Substitutions in an antibody Fv against a CUB domain of Seizure 6-like protein 2

A leucine on a surface loop, with an acidic residue close by on either side, marked the site on the target, a CUB domain of mouse Seizure 6-like protein 2. The binder was an antibody Fv made of a VH and a VL chain. All structures and outcomes here were predicted by computation, and none was measured.

Target sequence: CNNNISEGEGFVESPDLGSTASRSVELLDCTYSIHVYPGYGIEIQVQTLNLSQEEELLVLAGGGSPGLAPRLLANSSMLGEGQVLRSPTNRLLLHFQSPRVPRGNGFRIHYQAY

Starting design: VH: QVQLQESGPGLVKPSETLSLTCTVSGFTKKYPDDHWVRQAPGKGLEWLGVIYSSRRTDYNTPFTSRLTISVDTSKNQFSLKLSSVTAADTAVYYCARAKLTTLAHWGQGTLVTVSS VL: EIVLTQSPDFQSVTPKEKVTITCRASQSIGFRLHWYQQKPDQSPKLLIKHAPVLMSGIPSRFSGSGSGTDFTLTINSLEAEDAATYYCQQRESLPLTFGQGTKLEIK

Numbering runs sequentially along each chain and follows no antibody scheme. The loop leucine was target L27, and in the starting design VH L100 and T101 lay against it. Three target acids formed salt bridges: E26 with VH R56, D29 with VL R32, and E56 with VL K49. VL also covered strands bearing target L58, L72, L93 and H95.

The first mutant carried F to I at position 31 of VL, in CDR-L1, where the phenylalanine had rested on target L93. Predicted affinity increased. The isoleucine touched both L93 and H95, and contacts appeared elsewhere: VH Y31 with target E54, VL P52 with target L60, and VL S67 with target P70. The smaller side chain may have let the Fv settle closer. This mutant became the best design so far.

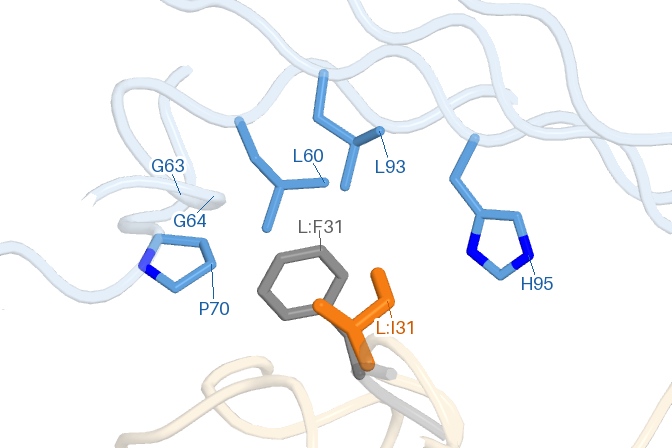
F to I at position 31 of VL near target L93 and H95, with the old side chain gray, the new one orange and target residues blue. Only one of the repeated predictions is pictured each time, with dashes for its possible hydrogen bonds; a bond that most other predictions lack is treated as absent in the text.

Next door came R to Y at position 32 of VL. The arginine had formed a salt bridge with target D29 and a hydrogen bond to target N2. The substitution was predicted to be strongly deleterious and was dropped. The tyrosine could not be placed reliably, so its contacts were unknown, but losing the charge that paired with D29 was a plausible cause.

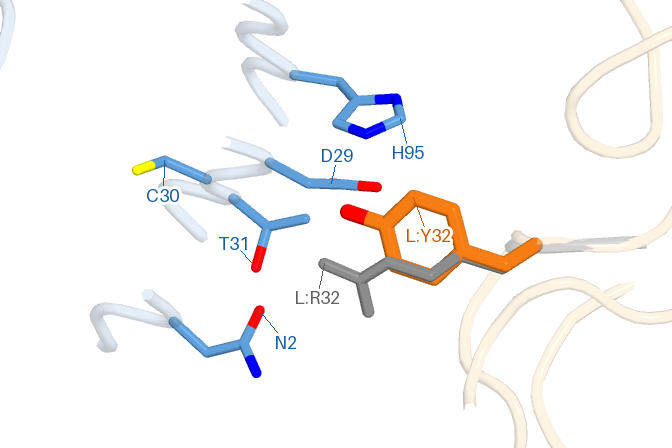
R to Y at position 32 of VL, laid onto the earlier design's pose, with target N2, D29 and T31.

In CDR-L2, P to L at position 52 of VL replaced a proline that sat against target L60. This mutant underperformed by a wide margin in silico, and proline stayed. The leucine reached target L60, P70 and L72, while VL V53 lost its hold on L72. The longer side chain may have displaced its neighbour, or the loop may have needed proline's restricted backbone.

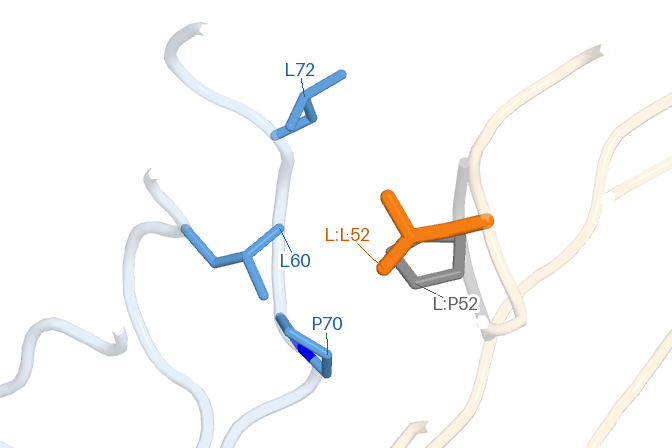
P to L at position 52 of VL, with target L60, P70 and L72.

In CDR-H1, D to I at position 33 of VH changed an aspartate that had no consistent contact with the target. The substitution was predicted to be beneficial and was carried forward. The isoleucine met target L27, the backbones of VH K30 and Y31 gained hydrogen bonds to target E54, and VH S54 came against target E26. An uncharged side chain probably suited the hydrophobic L27 and acidic E26 better than a carboxylate, which is costly to shield from water.

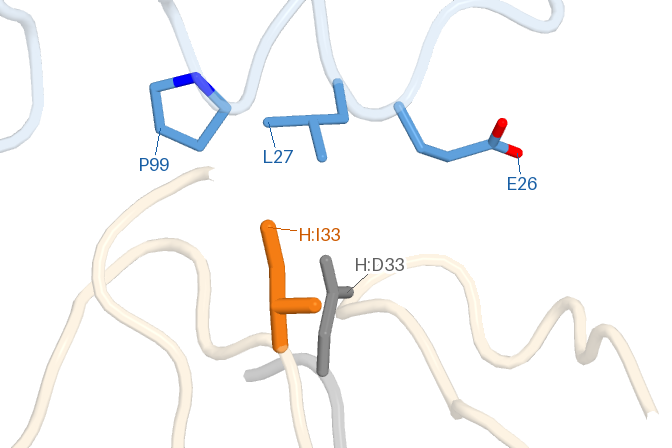
D to I at position 33 of VH, with target E26, L27 and P99.

A CDR-L3 mutant combined R to S at position 91 and L to Y at position 96 of VL. The arginine had only grazed target L27, and the leucine had no steady partner on the target. The pair outperformed the best design so far in silico, and both were kept. The serine made no lasting contact and the tyrosine merely brushed L27. These contacts did not explain the gain, and neither substitution could be credited alone.

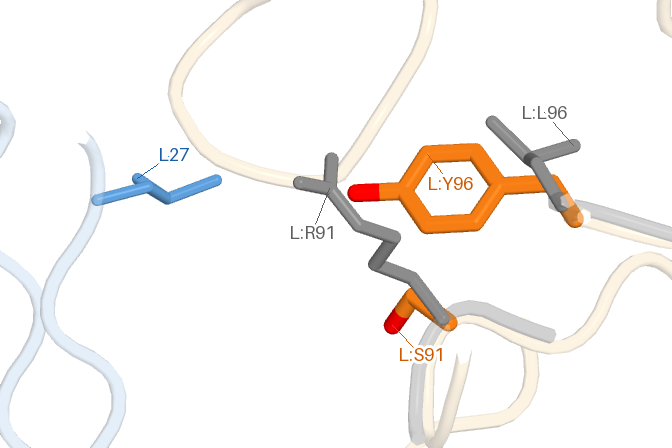
R to S at position 91 and L to Y at position 96 of VL, with target L27.

Back in CDR-H1, K to Y at position 29 of VH was paired with I to H at position 33. The lysine had leaned on target E54 and the isoleucine on target L27. The combination was predicted to be neutral and was not adopted. Each new residue kept its predecessor's partner, and the histidine also touched target P99 and hydrogen-bonded to its backbone, while VH S54 lost its packing against target E26. Gains and losses may have cancelled.

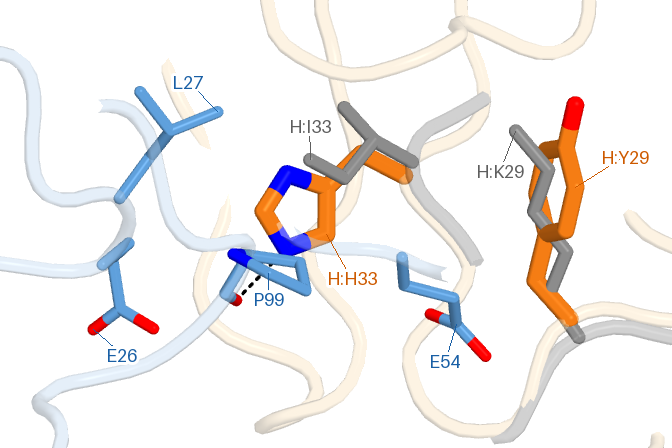
K to Y at position 29 and I to H at position 33 of VH, with target L27, E54 and P99.

Another mutant joined K to S at position 29 with K to T at position 30 of VH. Both lysines had engaged target E54, the first by packing and the second through a backbone hydrogen bond. Predicted affinity was essentially unchanged, and the lysines remained. The serine hardly reached E54, while the threonine preserved the hydrogen bond, as might be expected of a bond made by the main chain.

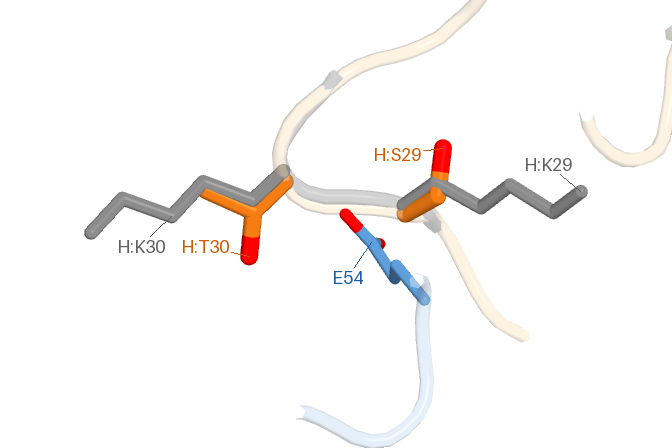
K to S at position 29 and K to T at position 30 of VH, with target E54.

The lysine lying against target E54 was then changed alone, by K to H at position 29 of VH. The mutant performed about as well in silico as the best design so far and did not replace it. Histidine lay against E54 too, suggesting that this contact did not depend on a full positive charge.

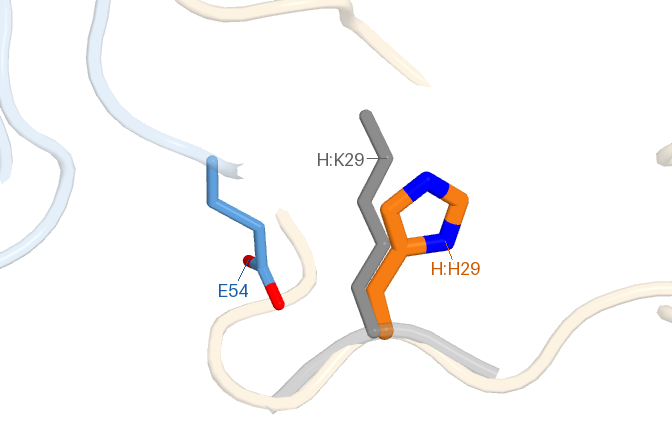
K to H at position 29 of VH, with target E54.

In CDR-H3, L to Y at position 100 of VH altered a residue nestled among target L27, Q97, S98 and P99. Predicted affinity decreased, so leucine was retained. The tyrosine kept those partners, extended to target E54, E55 and E56, and hydrogen-bonded to the E54 backbone. However, VH K29 lost its packing on E54, VH Y31 its backbone bond to E54, and VL H50 its contact with target L58. The larger ring seemed to gain its contacts at the expense of the surrounding fit.

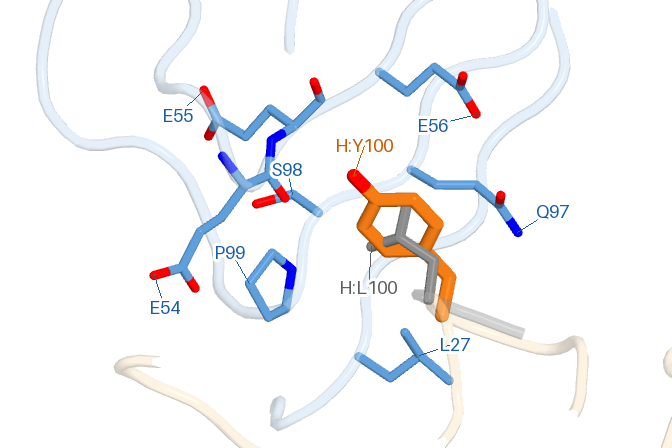
L to Y at position 100 of VH, with target L27, E54, E56, Q97 and P99.

In the framework, K to R at position 49 of VL exchanged the salt-bridge partner of target E56. The substitution was predicted to be neutral, and lysine stayed. Arginine formed the same bridge, so either positive side chain appeared to serve.

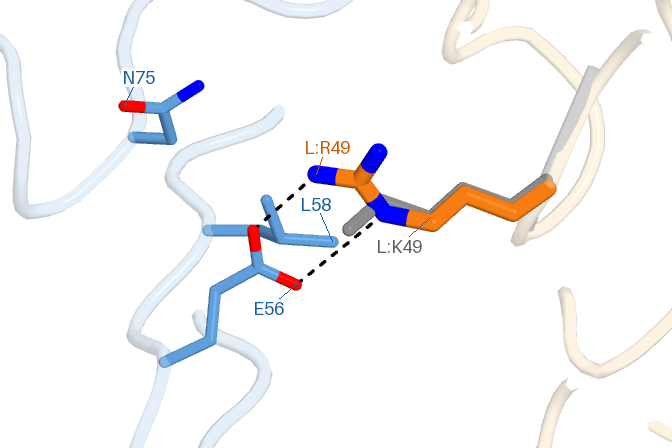
K to R at position 49 of VL, with target E56 and L58.

The next mutant carried P to E at position 52 of VL. In the best design so far, this proline contacted target L60, P70 and R71. Predicted affinity decreased sharply, and the mutant was set aside. The glutamate held only P70, and across the interface VH I33 lost its packing on target L27 and VH S54 on target E26. A flexible, charged residue probably fitted this largely nonpolar patch poorly and, like leucine, lacked proline's compact ring.

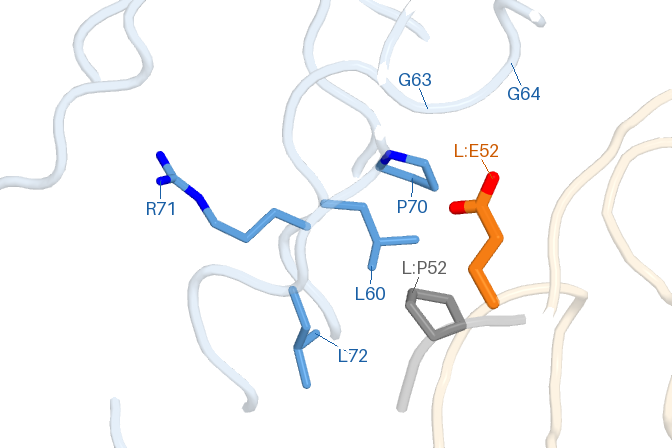
P to E at position 52 of VL, with target L60, P70 and R71.

K to S at position 29 of VH was also tried by itself, removing the lysine that rested on target E54. Predicted affinity held about level, and the substitution was not kept. The serine only skimmed E54, and VH Y31 lost its backbone bond to that residue. Neither interaction seemed essential.

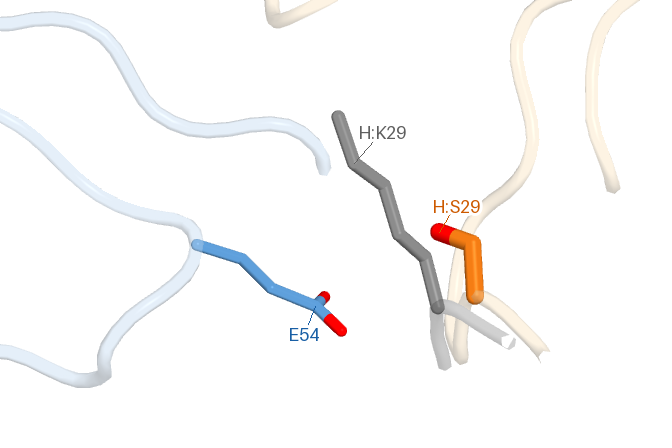
K to S at position 29 of VH, with target E54.

A VL mutant combined K to Y at position 49 with P to E at position 52. The lysine had paired with target E56, and the proline had covered target L60, P70 and R71. Together they were predicted to be strongly deleterious and were discarded. The tyrosine touched and hydrogen-bonded to E56, which gained a salt bridge from VH K99. The glutamate contacted target L60, R71 and L72, bonding to the backbones of the latter two. These contacts did not account for the drop, but losing proline was the likelier cause, since P to E alone had fared similarly.

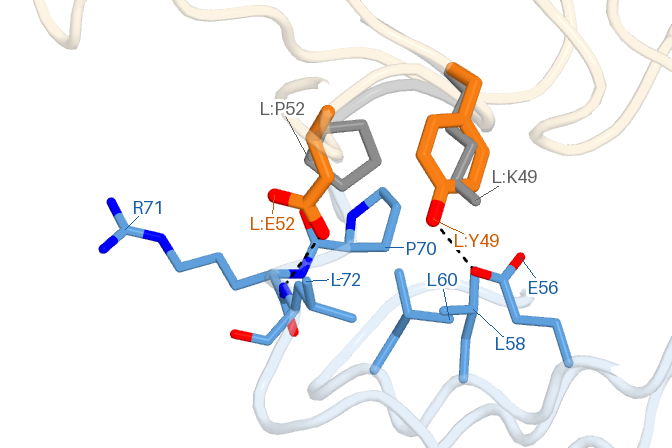
K to Y at position 49 and P to E at position 52 of VL, with target E56, L60, R71 and L72.

In CDR-H2, Y to F at position 52 of VH removed the hydroxyl from a ring lying against target E26. The mutant roughly matched the best design so far in silico, and tyrosine remained. Phenylalanine touched both E26 and target L27, suggesting that the hydroxyl contributed little.

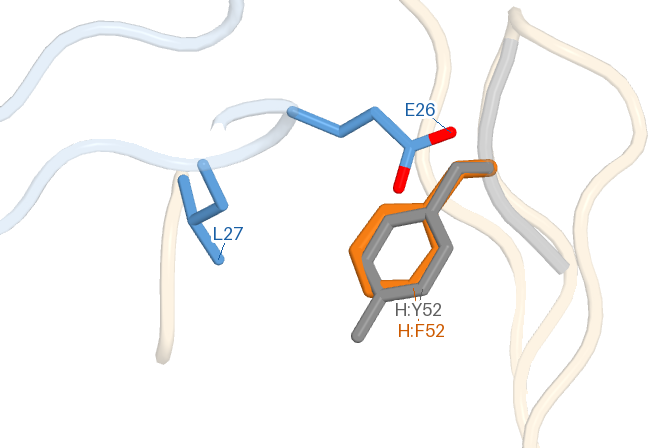
Y to F at position 52 of VH, with target E26 and L27.

In CDR-L3, Y to R at position 96 of VL replaced the tyrosine that brushed target L27. The substitution was predicted to be neutral and was not taken up. Arginine made equally faint contact with L27, so the earlier gain in this loop probably did not require an aromatic ring here.

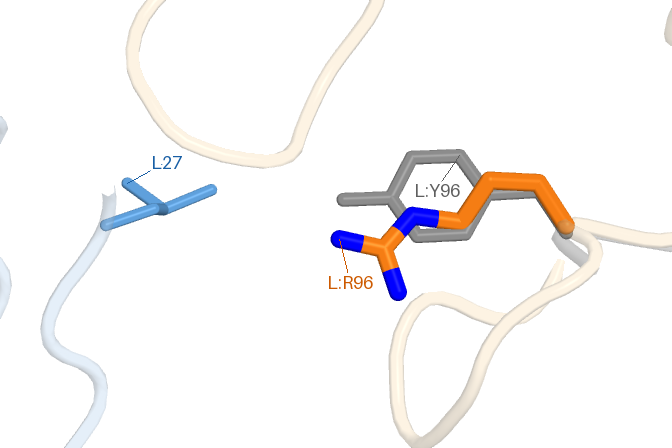
Y to R at position 96 of VL, with target L27.

The best design overall carried D to I at position 33 of VH, together with F to I at position 31, R to S at position 91 and L to Y at position 96 of VL. It far outperformed the starting design in silico, and its interface was modelled with confidence.

Final design: VH: QVQLQESGPGLVKPSETLSLTCTVSGFTKKYPIDHWVRQAPGKGLEWLGVIYSSRRTDYNTPFTSRLTISVDTSKNQFSLKLSSVTAADTAVYYCARAKLTTLAHWGQGTLVTVSS VL: EIVLTQSPDFQSVTPKEKVTITCRASQSIGIRLHWYQQKPDQSPKLLIKHAPVLMSGIPSRFSGSGSGTDFTLTINSLEAEDAATYYCQQSESLPYTFGQGTKLEIK

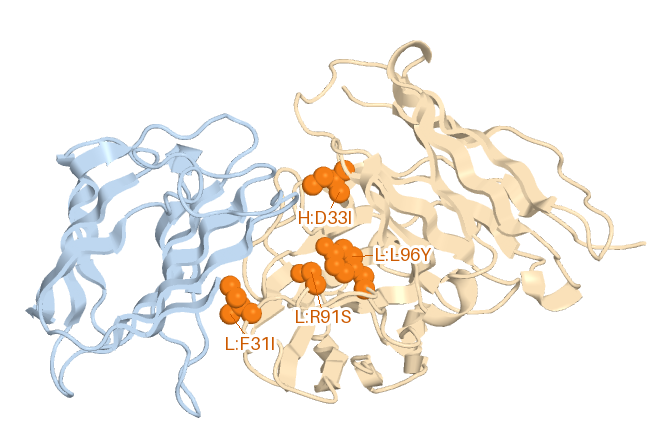
The whole final complex, with the target pale blue, the binder pale orange and the side chains that differ from the start as orange spheres.

Around target L27, the predictions favored uncharged side chains of moderate size: VH I33, L100 and T101, the last also hydrogen-bonding to target Q97. Nearby, they favored VL S91 and Y96 as a pair. On the target's strands, they preferred isoleucine at VL 31 against L93 and H95, and proline at VL 52 against L60, R71 and the adjoining P70. VL H50 and V53 completed that surface but were never varied.

The favored design also gave three target acids positive partners: VL R32 for D29, lysine or arginine at VL 49 for E56, and the untested VH R56 for E26. Target E54 was held partly by the CDR-H1 backbone, and VH 29, VH 52 and VL 96 tolerated the alternatives tried. The predictions argued against an aspartate at VH 33, a bulky ring at VH 100 or VL 31, trading VL R32 for tyrosine, and replacing VL P52, even with a residue that touched more of the target.